# Substitutions in an antibody Fv against a Mirini globin domain-containing protein

Target, a globin domain-containing protein from Mirini: MTAIRRVSKKSFPAYRSLEDDEIKLIKKTWDLVKENDYRFIDILRHEMLCDLQMYELYFNPNKKADICVQELTEFKNHPKNVYSSLNSIVGDLENENVIVEQMIEIGKRHGRLGISRKHISFMTSNIYQAVECTIGPCMFDRLVEQSWDKFLTSFNDVVGVTAMKNNCKHGLC

Starting Fv, with heavy (HC) and light (LC) chains each numbered sequentially: VH: EVKLEESGGGLVQPGGSMKLSCAASGFEFHLQSMDWVRQSPEKGLEWVAEIRTRARRYATNYAESVKGRFTISRDDSRSVVYLQMNNLKPEDTGIYYCTGKRDQYWGQGTTLTVSS VL: DIVLTQSPASLAVSLGQRATISCRASESIFNFVYDLLNWFQQKAGQPPKFLIYAASKLQSGVPARFSGSGSGTDFSLIIHPVEEDDTAVYFCQQDRKKPPTFGGGTKLEIK

Predicted starting complex, target first:
């Protein structure tokens, strides 16, 4: 097995470096998701529809009364965008600087939309559940759970910290 | 140094209640699922309950033998995990350990005795 | 629930010899990467101490004379050479399916 090289350069403090075994488990379970990617996208879409009130703040932050969020092209495409972002990040898990820069960019975008850290945590929890449901609970043993918990907690904290630093409440940027 | 320190055990009559506490230090408590495991001569080591992290919305799971009677909870700001035990039975007697990081960290245990 | 059967229930081993403790799972505990079988040591009056995870990987600080082997349903803890400090009860644990379950323990005594 080829050793996974870790970057020695200082990383964003909120990101917790993954061990080689954790990277392997995340990539292997993500491969299972990729084999059934329509299922992951459908589950995430379902979760968004079930929690529409939370996602209205993402796509209608100005609370315009004539917008039906579930009919917006951006809303309909969001599950695919989440999948694409995860696919890119998981593919580069060994390259800590690369994935942290992607997370920071996601955080900046959410901050400019005025999205709170609580909303980012809610979205991250939906991602976790979609992975678990896509591959099945029998494949989610305690070591797999720990690996995904660590990764997604780091994701949530980097995105959340960055969003708070770049928050544009009431359009005041 | 990782430390887990259980407290709150003692003697209680059947049907009674008891609350255990576990103070944690020396690791990032808020990033770890926490568990209770008990040990008795008759049943050996037996997992009792888990509570997940904030990222998993503090989801809980229980052994079938304690469902409906025990409640696990945590306070991340104080780094403490709790086990509220109601309607206690003699078979709940044992040493109760607080564990973290998927049973890599263990406290010294606190003894619960359920006897008339 | 996955049942773990340990054997023997107890054994006595001479100083410097090899001790072998078996653990058999009622079903496979392989998770497509690792066999999720852990080993713990419990000395009298102490909590269990984590020794081995993923069937064969030593926890940091555990002496190299401890080793684990096996796959699927059949696993062994091997201690060689045995030292006086190894007197304890040894437990296996599966962490593949909830609830995590433990074996009944094996008492090791050093002659």
């Amino acid at each position: 097995m080829t050793a996974i090289r870790r970057v020695s350069k200082k990383s964003f403090p909120a990101y917790r470096s993954l061990e080689d075994d954790e990277i392997k488990l995340i990539k292997k379970t993500w491969d299972l998701v990729k084999e059934n990617d329509y299922r992951f996208i459908d589950i995430l879409r379902h979760e968004m529809l079930c929690d529409l009130q939370m996602y209205e703040l993402y796509f209608n932050p100005n609370k315009k009364a004539d917008i039906c969020v579930q009919e917006l092209t951006e809303f309909k495409n969001h599950p695919k965008n989440v999948y694409s972002s995860l696919n890119s990040i998981v593919g580069d898990l060994e390259n800590e600087n690369v994935i942290v820069e992607q997370m920071i960019e996601i955080g900046k975008r959410h901050g400019r939309l005025g999205i709170s850290r609580k909303h980012i945590s809610f979205m991250t929890s939906n991602i976790y559940q979609a992975v678990e449901c896509t591959i099945g609970p029998c494949m989610f043993d305690r070591l797999v759970e720990q690996s995904w918990d660590k990764f997604l907690t780091s994701f949530n904290d980097v995105v959340g910290v960055t969003a708070m630093k770049n928050n544009c409440k009431h359009g005041l940027c | 140094e990782v430390k887990l320190e259980e407290s709150g055990g003692g003697l209680v009559q059947p049907g009674g209640s008891m609350k255990l506490s576990c103070a944690a230090s020396g690791f990032e408590f808020h990033l770890q699922s926490m568990d209770w495991v008990r040990q008795s001569p008759e049943k050996g080591l037996e997992w009792v309950a888990e509570i997940r992290t904030r990222a998993r919305r503090y989801a809980t799971n229980y052994a079938e033998s304690v469902k409906g009677r025990f409640t696990i909870s945590r306070d991340d700001s104080r780094s403490v995990v709790y086990l509220q035990m109601n309607n206690l039975k003699p078979e709940d007697t044992g040493i109760y350990y607080c564990t973290g990081k998927r049973d890599q960290y263990w406290g010294q245990g606190t003894t619960l005795t359920v006897s008339s | 629930d996955i049942v773990l059967t340990q054997s023997p229930a107890s054994l006595a081993v001479s100083l410097g010899q090899r001790a072998t403790i078996s653990c058999r799972a009622s079903e496979s505990i392989f998770n497509f990467v690792y066999d999720l079988l852990n080993w713990f040591q419990q000395k009298a009056g102490q909590p269990p101490k984590f020794l081995i995870y993923a069937a064969s990987k030593l926890q940091s600080g555990v002496p190299a004379r401890f080793s684990g082997s096996g796959s699927g349903t059949d696993f062994s803890l091997i201690i060689h050479p045995v030292e006086e400090d190894d007197t304890a009860v040894y437990f296996c644990q599966q962490d593949r399916k909830k609830p995590p379950t433990f074996g009944g323990g094996t008492k090791l005594e050093i002659k």

All structures and binding effects described here came from computation rather than experiment.

## HC p.Arg102Phe

With HC p.Arg102Phe in CDR-H3, the variant was expected to bind about as well as the starting design. Arginine had formed a salt bridge with target Glu145 and rested against target Gln146 and Arg142, the latter carrying the same charge. Phenylalanine lay against the same residues without a charge. Elsewhere, HC Asp35 replaced LC Asp95 as a salt-bridge partner of target Arg142, and HC Arg52 lost a hydrogen bond to target Tyr128. Relief of repulsion may have offset the lost attraction. The starting design remained the current lead.

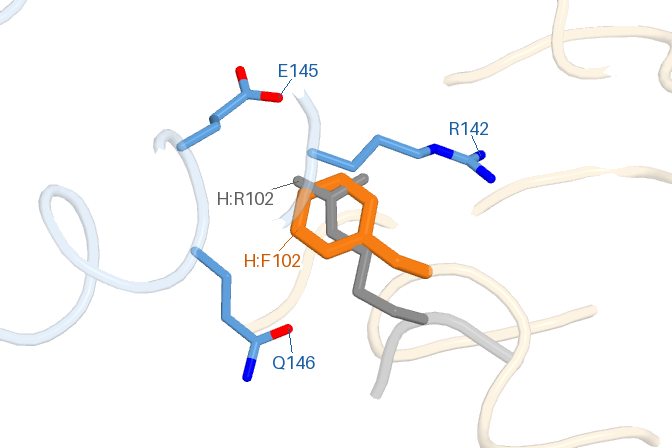
HC p.Arg102Phe beside target Arg142, Glu145 and Gln146, with the old side chain in gray, the new one in orange and target residues in blue. Each close-up shows one of several predicted models, with close polar atoms joined by dashes; some don't hold up in repeat predictions, and the text doesn't count them.

## HC p.Arg102Ile

HC p.Arg102Ile was expected to give a weaker binder and was not kept. The complex could not be modelled reliably, so the new contacts were unknown. Isoleucine removed the charge just as phenylalanine had, but its short, branched shape perhaps could not span target Arg142, Glu145 and Gln146.

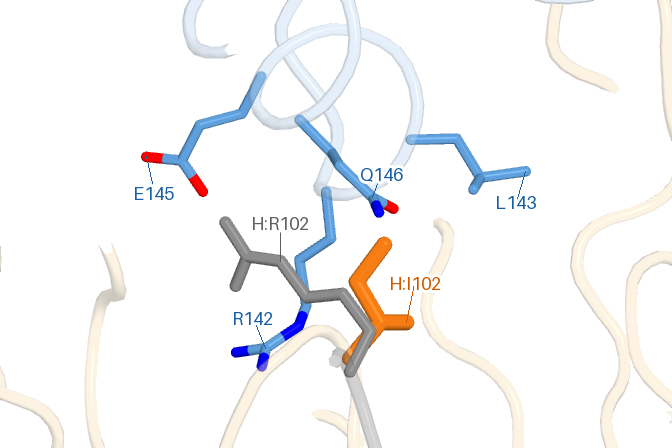
HC p.Arg102Ile with target Arg142, Leu143, Glu145 and Gln146.

## HC p.Leu31Lys, p.Arg52Lys and p.Arg102Tyr

Together, HC p.Leu31Lys, p.Arg52Lys and p.Arg102Tyr produced an expected stronger binder, which became the current lead. In CDR-H1, Lys31 preserved leucine's contact with target Thr153 and added a salt bridge to target Asp157. In CDR-H2, Lys52 retained the salt bridge to target Glu145 but gave up arginine's bonds to target Tyr128 and Asp149. HC Tyr102 covered the same surface as phenylalanine had.

Target Arg142 again switched from LC Asp95 to HC Asp35, while HC Arg56 gained a salt bridge to target Glu145 and LC Arg96 met target Asp141. Better charge matching may have helped, but no single substitution could be credited.

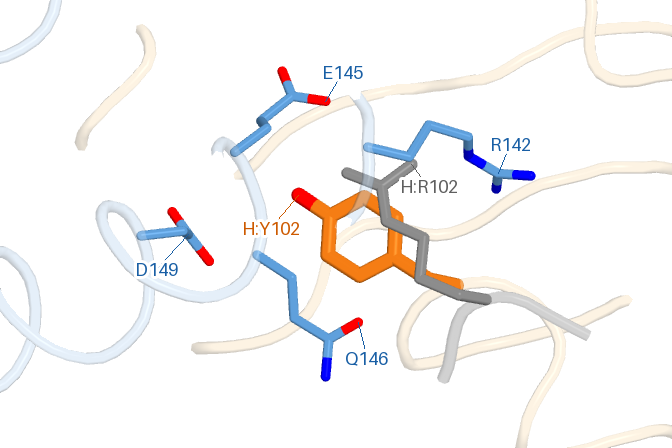
HC p.Arg102Tyr with target Arg142, Glu145, Gln146 and Asp149.

## LC p.Tyr34Leu

A stronger binder was expected from LC p.Tyr34Leu in CDR-L1, and the substitution was carried forward. Tyrosine had touched target Asp21, Leu25 and Leu143; leucine kept Asp21 and Leu143 but no longer reached Leu25. The contacts did not explain the gain, although a smaller aliphatic group may have fitted this partly nonpolar surface more easily.

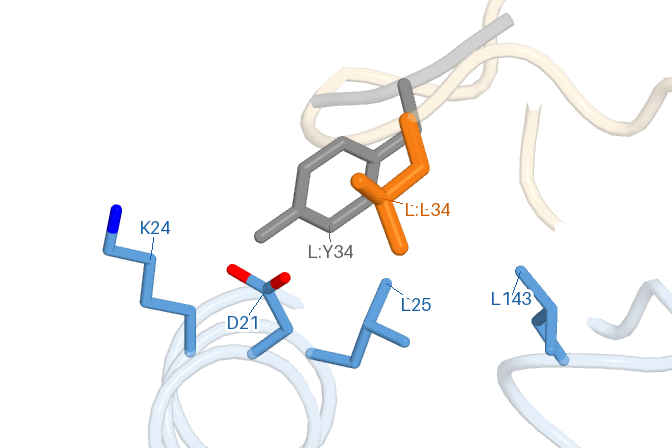
LC p.Tyr34Leu with target Asp21, Lys24, Leu25 and Leu143.

## LC p.Asn31Gly, p.Val33Ile and p.Gln93Pro

The variant combining LC p.Asn31Gly, p.Val33Ile and p.Gln93Pro was expected to be a weaker binder than the current lead. In CDR-L1, Gly31 lost asparagine's hydrogen bond to target Asp141 and only grazed that residue, while Ile33 matched valine's contacts with target Lys24, Leu25 and Lys28. In CDR-L3, Pro93 gave up glutamine's faint contact with target Arg142.

LC Phe32 and Asp95 made new contacts, but LC Arg96 lost its salt bridge to target Asp141, and HC Tyr102 and LC Pro100 lost some packing. A looser hold on target Asp141 was one plausible cause, though altered loop shapes could also have contributed. All three substitutions were discarded.

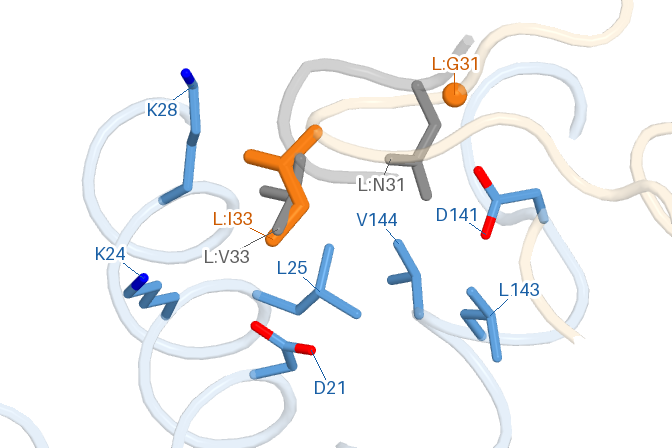
LC p.Val33Ile and p.Asn31Gly with target Asp21, Lys24, Leu25, Lys28, Asp141, Leu143 and Val144.

## HC p.Arg57Lys

HC p.Arg57Lys in CDR-H2 left expected binding essentially unchanged and was not adopted. Arginine had made a salt bridge with target Asp51 and a hydrogen bond with target Asn126. Lysine merely brushed these residues and target Ser125 and Gln129, suggesting that those bonds had contributed little.

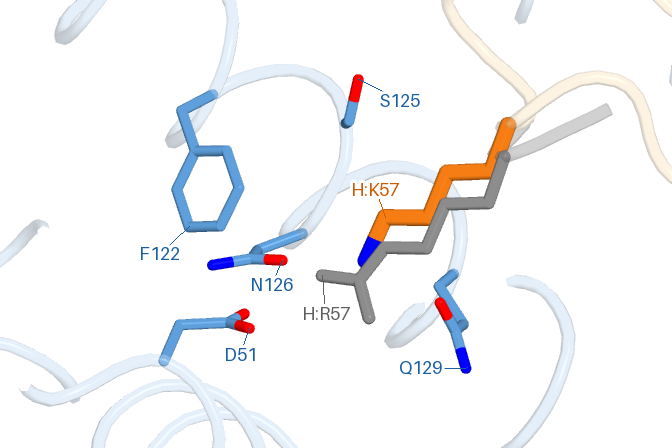
HC p.Arg57Lys with target Asp51, Phe122, Ser125, Asn126 and Gln129.

## HC p.Arg54Tyr

An equally strong binder was expected after HC p.Arg54Tyr, also in CDR-H2, so the current lead stayed. Neither side chain touched the target consistently, which probably explained why exchanging a charge for a ring mattered so little.

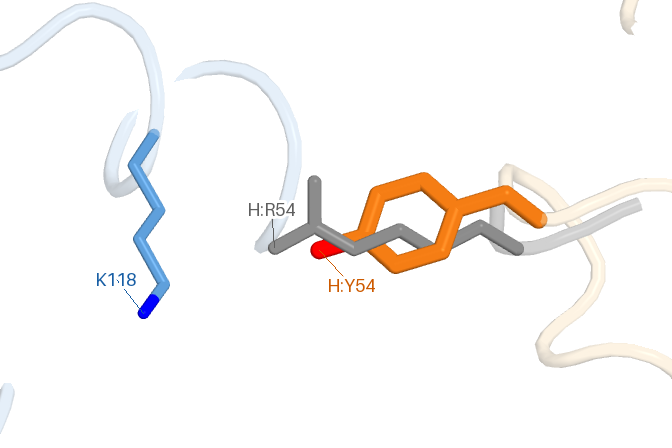
HC p.Arg54Tyr with target Lys118.

## LC p.Asn31His

LC p.Asn31His was expected to be a much weaker binder and was dropped. Asparagine had nestled against target Asp141 and hydrogen-bonded to it, whereas histidine yielded no dependable model of the complex. Histidine can also donate a hydrogen bond, but its bulkier ring may not have matched the space or geometry available to the amide.

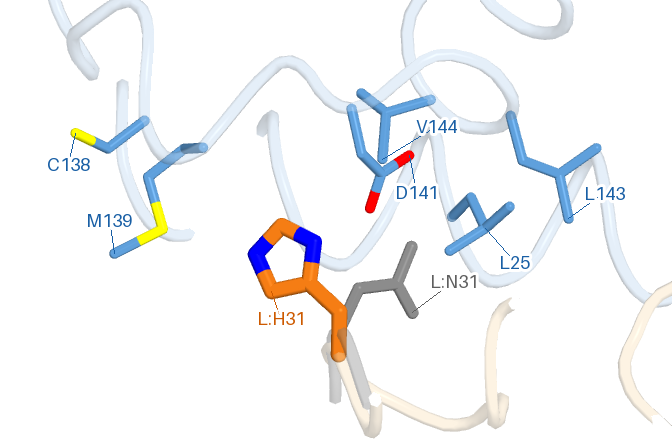
LC p.Asn31His with target Leu25, Cys138, Met139, Asp141, Leu143 and Val144.

## LC p.Val33Pro

For LC p.Val33Pro, the expectation was a far weaker binder, and valine was retained. It had rested on the target helix bearing Lys24, Leu25 and Lys28; with proline, the binding arrangement was uncertain. Proline restricts the backbone and removes its amide hydrogen, so it may have distorted CDR-L1 and displaced neighbouring contacts.

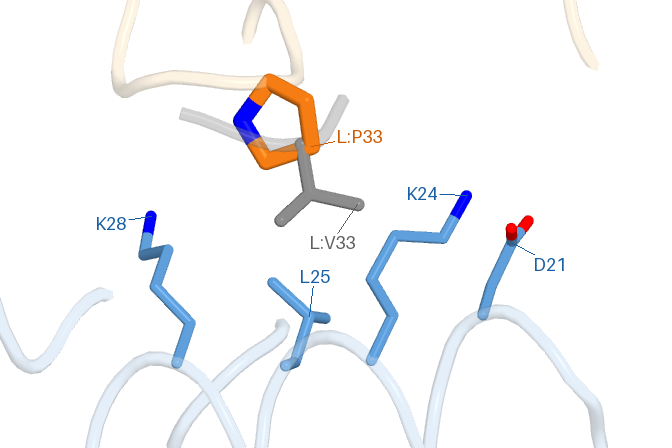
LC p.Val33Pro with target Asp21, Lys24, Leu25 and Lys28.

## LC p.Leu36Tyr

LC p.Leu36Tyr, in the same loop, made the Fv a much weaker binder in prediction and was set aside. Leucine had fitted against target Asp141 and Leu143, while the tyrosine variant could not be placed with confidence. The longer, rigid ring may have crowded this site.

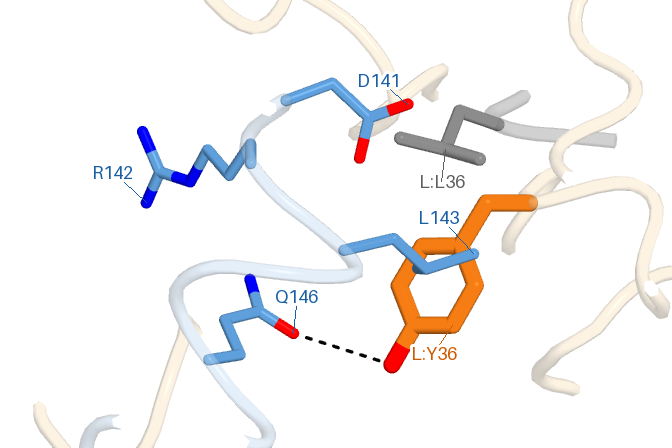
LC p.Leu36Tyr with target Asp141, Arg142, Leu143 and Gln146.

## LC p.Arg96His

Weaker binding was expected with LC p.Arg96His in CDR-L3, leaving the current lead in place. Arginine had lain along target Cys138 and Asp141, hydrogen-bonding to the backbone of the former and forming a salt bridge with the latter. Histidine managed only a hydrogen bond to target Asp141. Being shorter and mostly neutral, it probably lacked both the reach and the charge suited to this target loop.

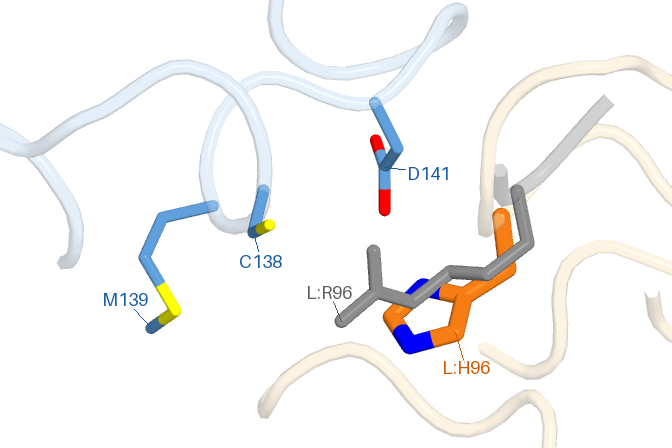
LC p.Arg96His with target Cys138, Met139 and Asp141.

## HC p.Glu28Tyr, p.Arg57Pro and p.Tyr102Asn

HC p.Glu28Tyr, p.Arg57Pro and p.Tyr102Asn jointly gave what was expected to be a far weaker binder, and none was kept. In CDR-H1, Tyr28 lost glutamate's slight contact with target Arg16. HC Pro57 lost the bonds to target Asp51 and Asn126. HC Asn102 hydrogen-bonded to target Arg142 but no longer covered target Glu145 and Gln146. The backbone bond from HC Ala55 to target Ser125 also disappeared, as did contact between LC Pro100 and target Arg142. Reduced CDR-H3 coverage and a distorted CDR-H2 were both plausible causes, and could not be separated.

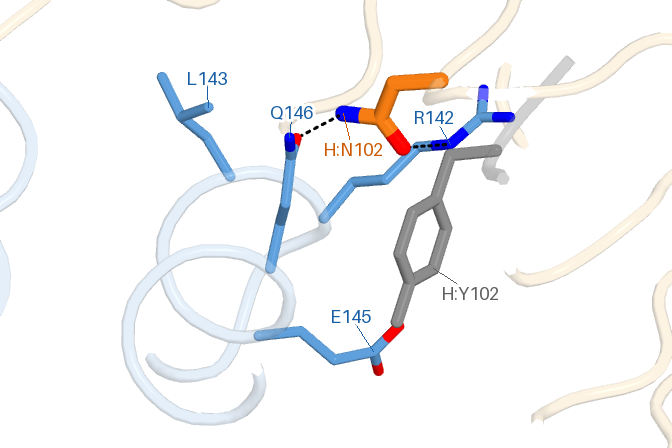
HC p.Tyr102Asn with target Arg142, Leu143, Glu145 and Gln146.

## HC p.Ala55Leu

HC p.Ala55Leu in CDR-H2 was expected to be a much stronger binder and became the current lead. Alanine had offered only a backbone hydrogen bond to target Ser125. Leucine preserved it and settled against target Thr124, Ser125 and Tyr128, probably burying helix surface that a methyl group could not reach. Nearby, HC Arg56 gained a salt bridge to target Asp149, while HC Arg57 lost its bridge to target Asp51.

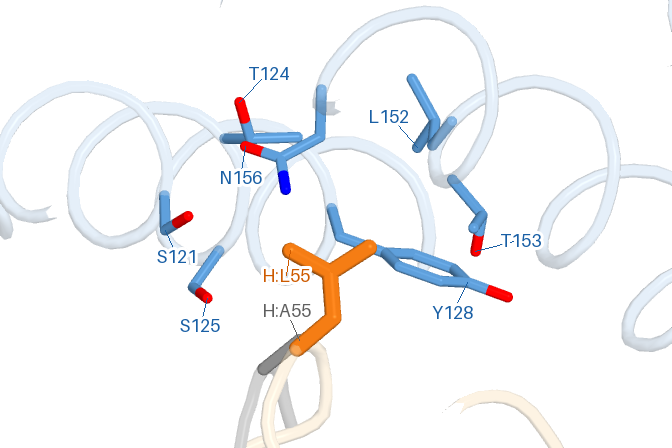
HC p.Ala55Leu with target Ser121, Thr124, Ser125, Tyr128, Leu152, Thr153 and Asn156.

## LC p.Val33Gly

LC p.Val33Gly was expected to be neither a stronger nor a weaker binder, and was not carried forward. Valine's contacts with target Lys24, Leu25 and Lys28 shrank to a glancing touch on Lys28. LC Asn31 traded packing against target Asp141 for a hydrogen bond to the target Met139 backbone. HC Leu55 and Arg57 gained contacts, and HC Glu28 lost a salt bridge to target Arg16. The valine side chain thus seemed dispensable, supporting a backbone explanation for the proline result.

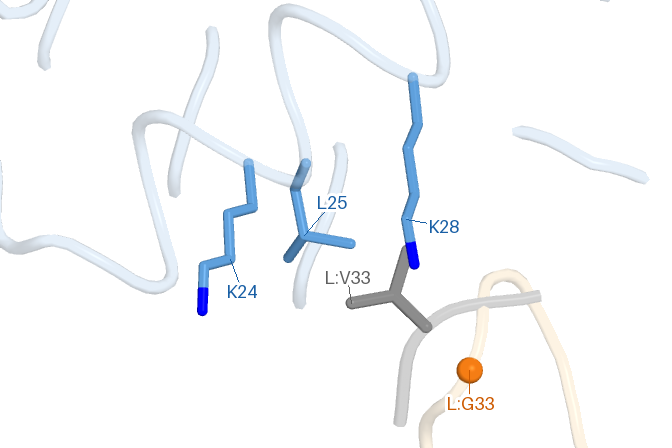
LC p.Val33Gly with target Lys24, Leu25 and Lys28.

## The resulting design

The best design carried HC p.Leu31Lys, p.Arg52Lys, p.Ala55Leu and p.Arg102Tyr with LC p.Tyr34Leu. It was expected to be a far stronger binder than the starting Fv, and its interface was modelled with confidence.

Final sequence: VH: EVKLEESGGGLVQPGGSMKLSCAASGFEFHKQSMDWVRQSPEKGLEWVAEIKTRLRRYATNYAESVKGRFTISRDDSRSVVYLQMNNLKPEDTGIYYCTGKYDQYWGQGTTLTVSS VL: DIVLTQSPASLAVSLGQRATISCRASESIFNFVLDLLNWFQQKAGQPPKFLIYAASKLQSGVPARFSGSGSGTDFSLIIHPVEEDDTAVYFCQQDRKKPPTFGGGTKLEIK

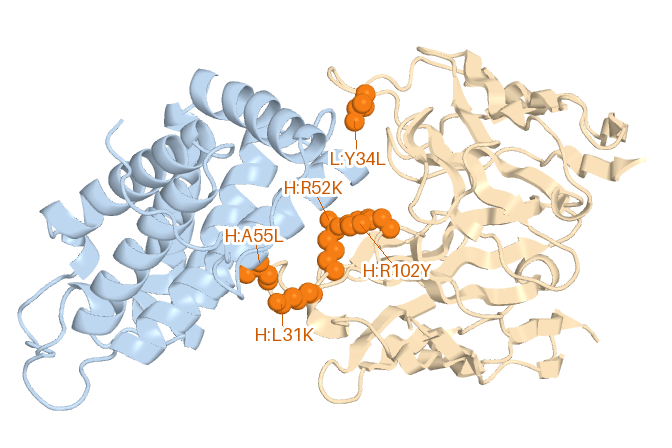
The whole final complex, with the target in pale blue, the binder in pale orange and side chains that differ from the start as orange spheres.

## What the predictions favored for this target

On the heavy chain, the predictions most clearly favored leucine at HC 55, against target Thr124, Ser125 and Tyr128. HC 102 appeared to need a long or aromatic side chain spanning target Arg142, Glu145 and Gln146. Complementary charges surrounded these contacts, although their individual contributions were not isolated: HC Lys31, Lys52 and Arg56 met the target's acidic Glu132, Glu145, Asp149 and Asp157, while HC Asp35 and Asp103 paired with target Arg142.

On the light chain, the predictions favored asparagine at LC 31 and arginine at LC 96 beside the target's Cys138 to Asp141 loop, and leucine over tyrosine at LC 34 and 36. The substitutions to avoid were histidine at LC 31 or 96, tyrosine at LC 36, proline at LC 33 and isoleucine at HC 102. Tyrosine at HC 54, lysine at HC 57 and glycine at LC 33 were tolerated without an expected gain in binding.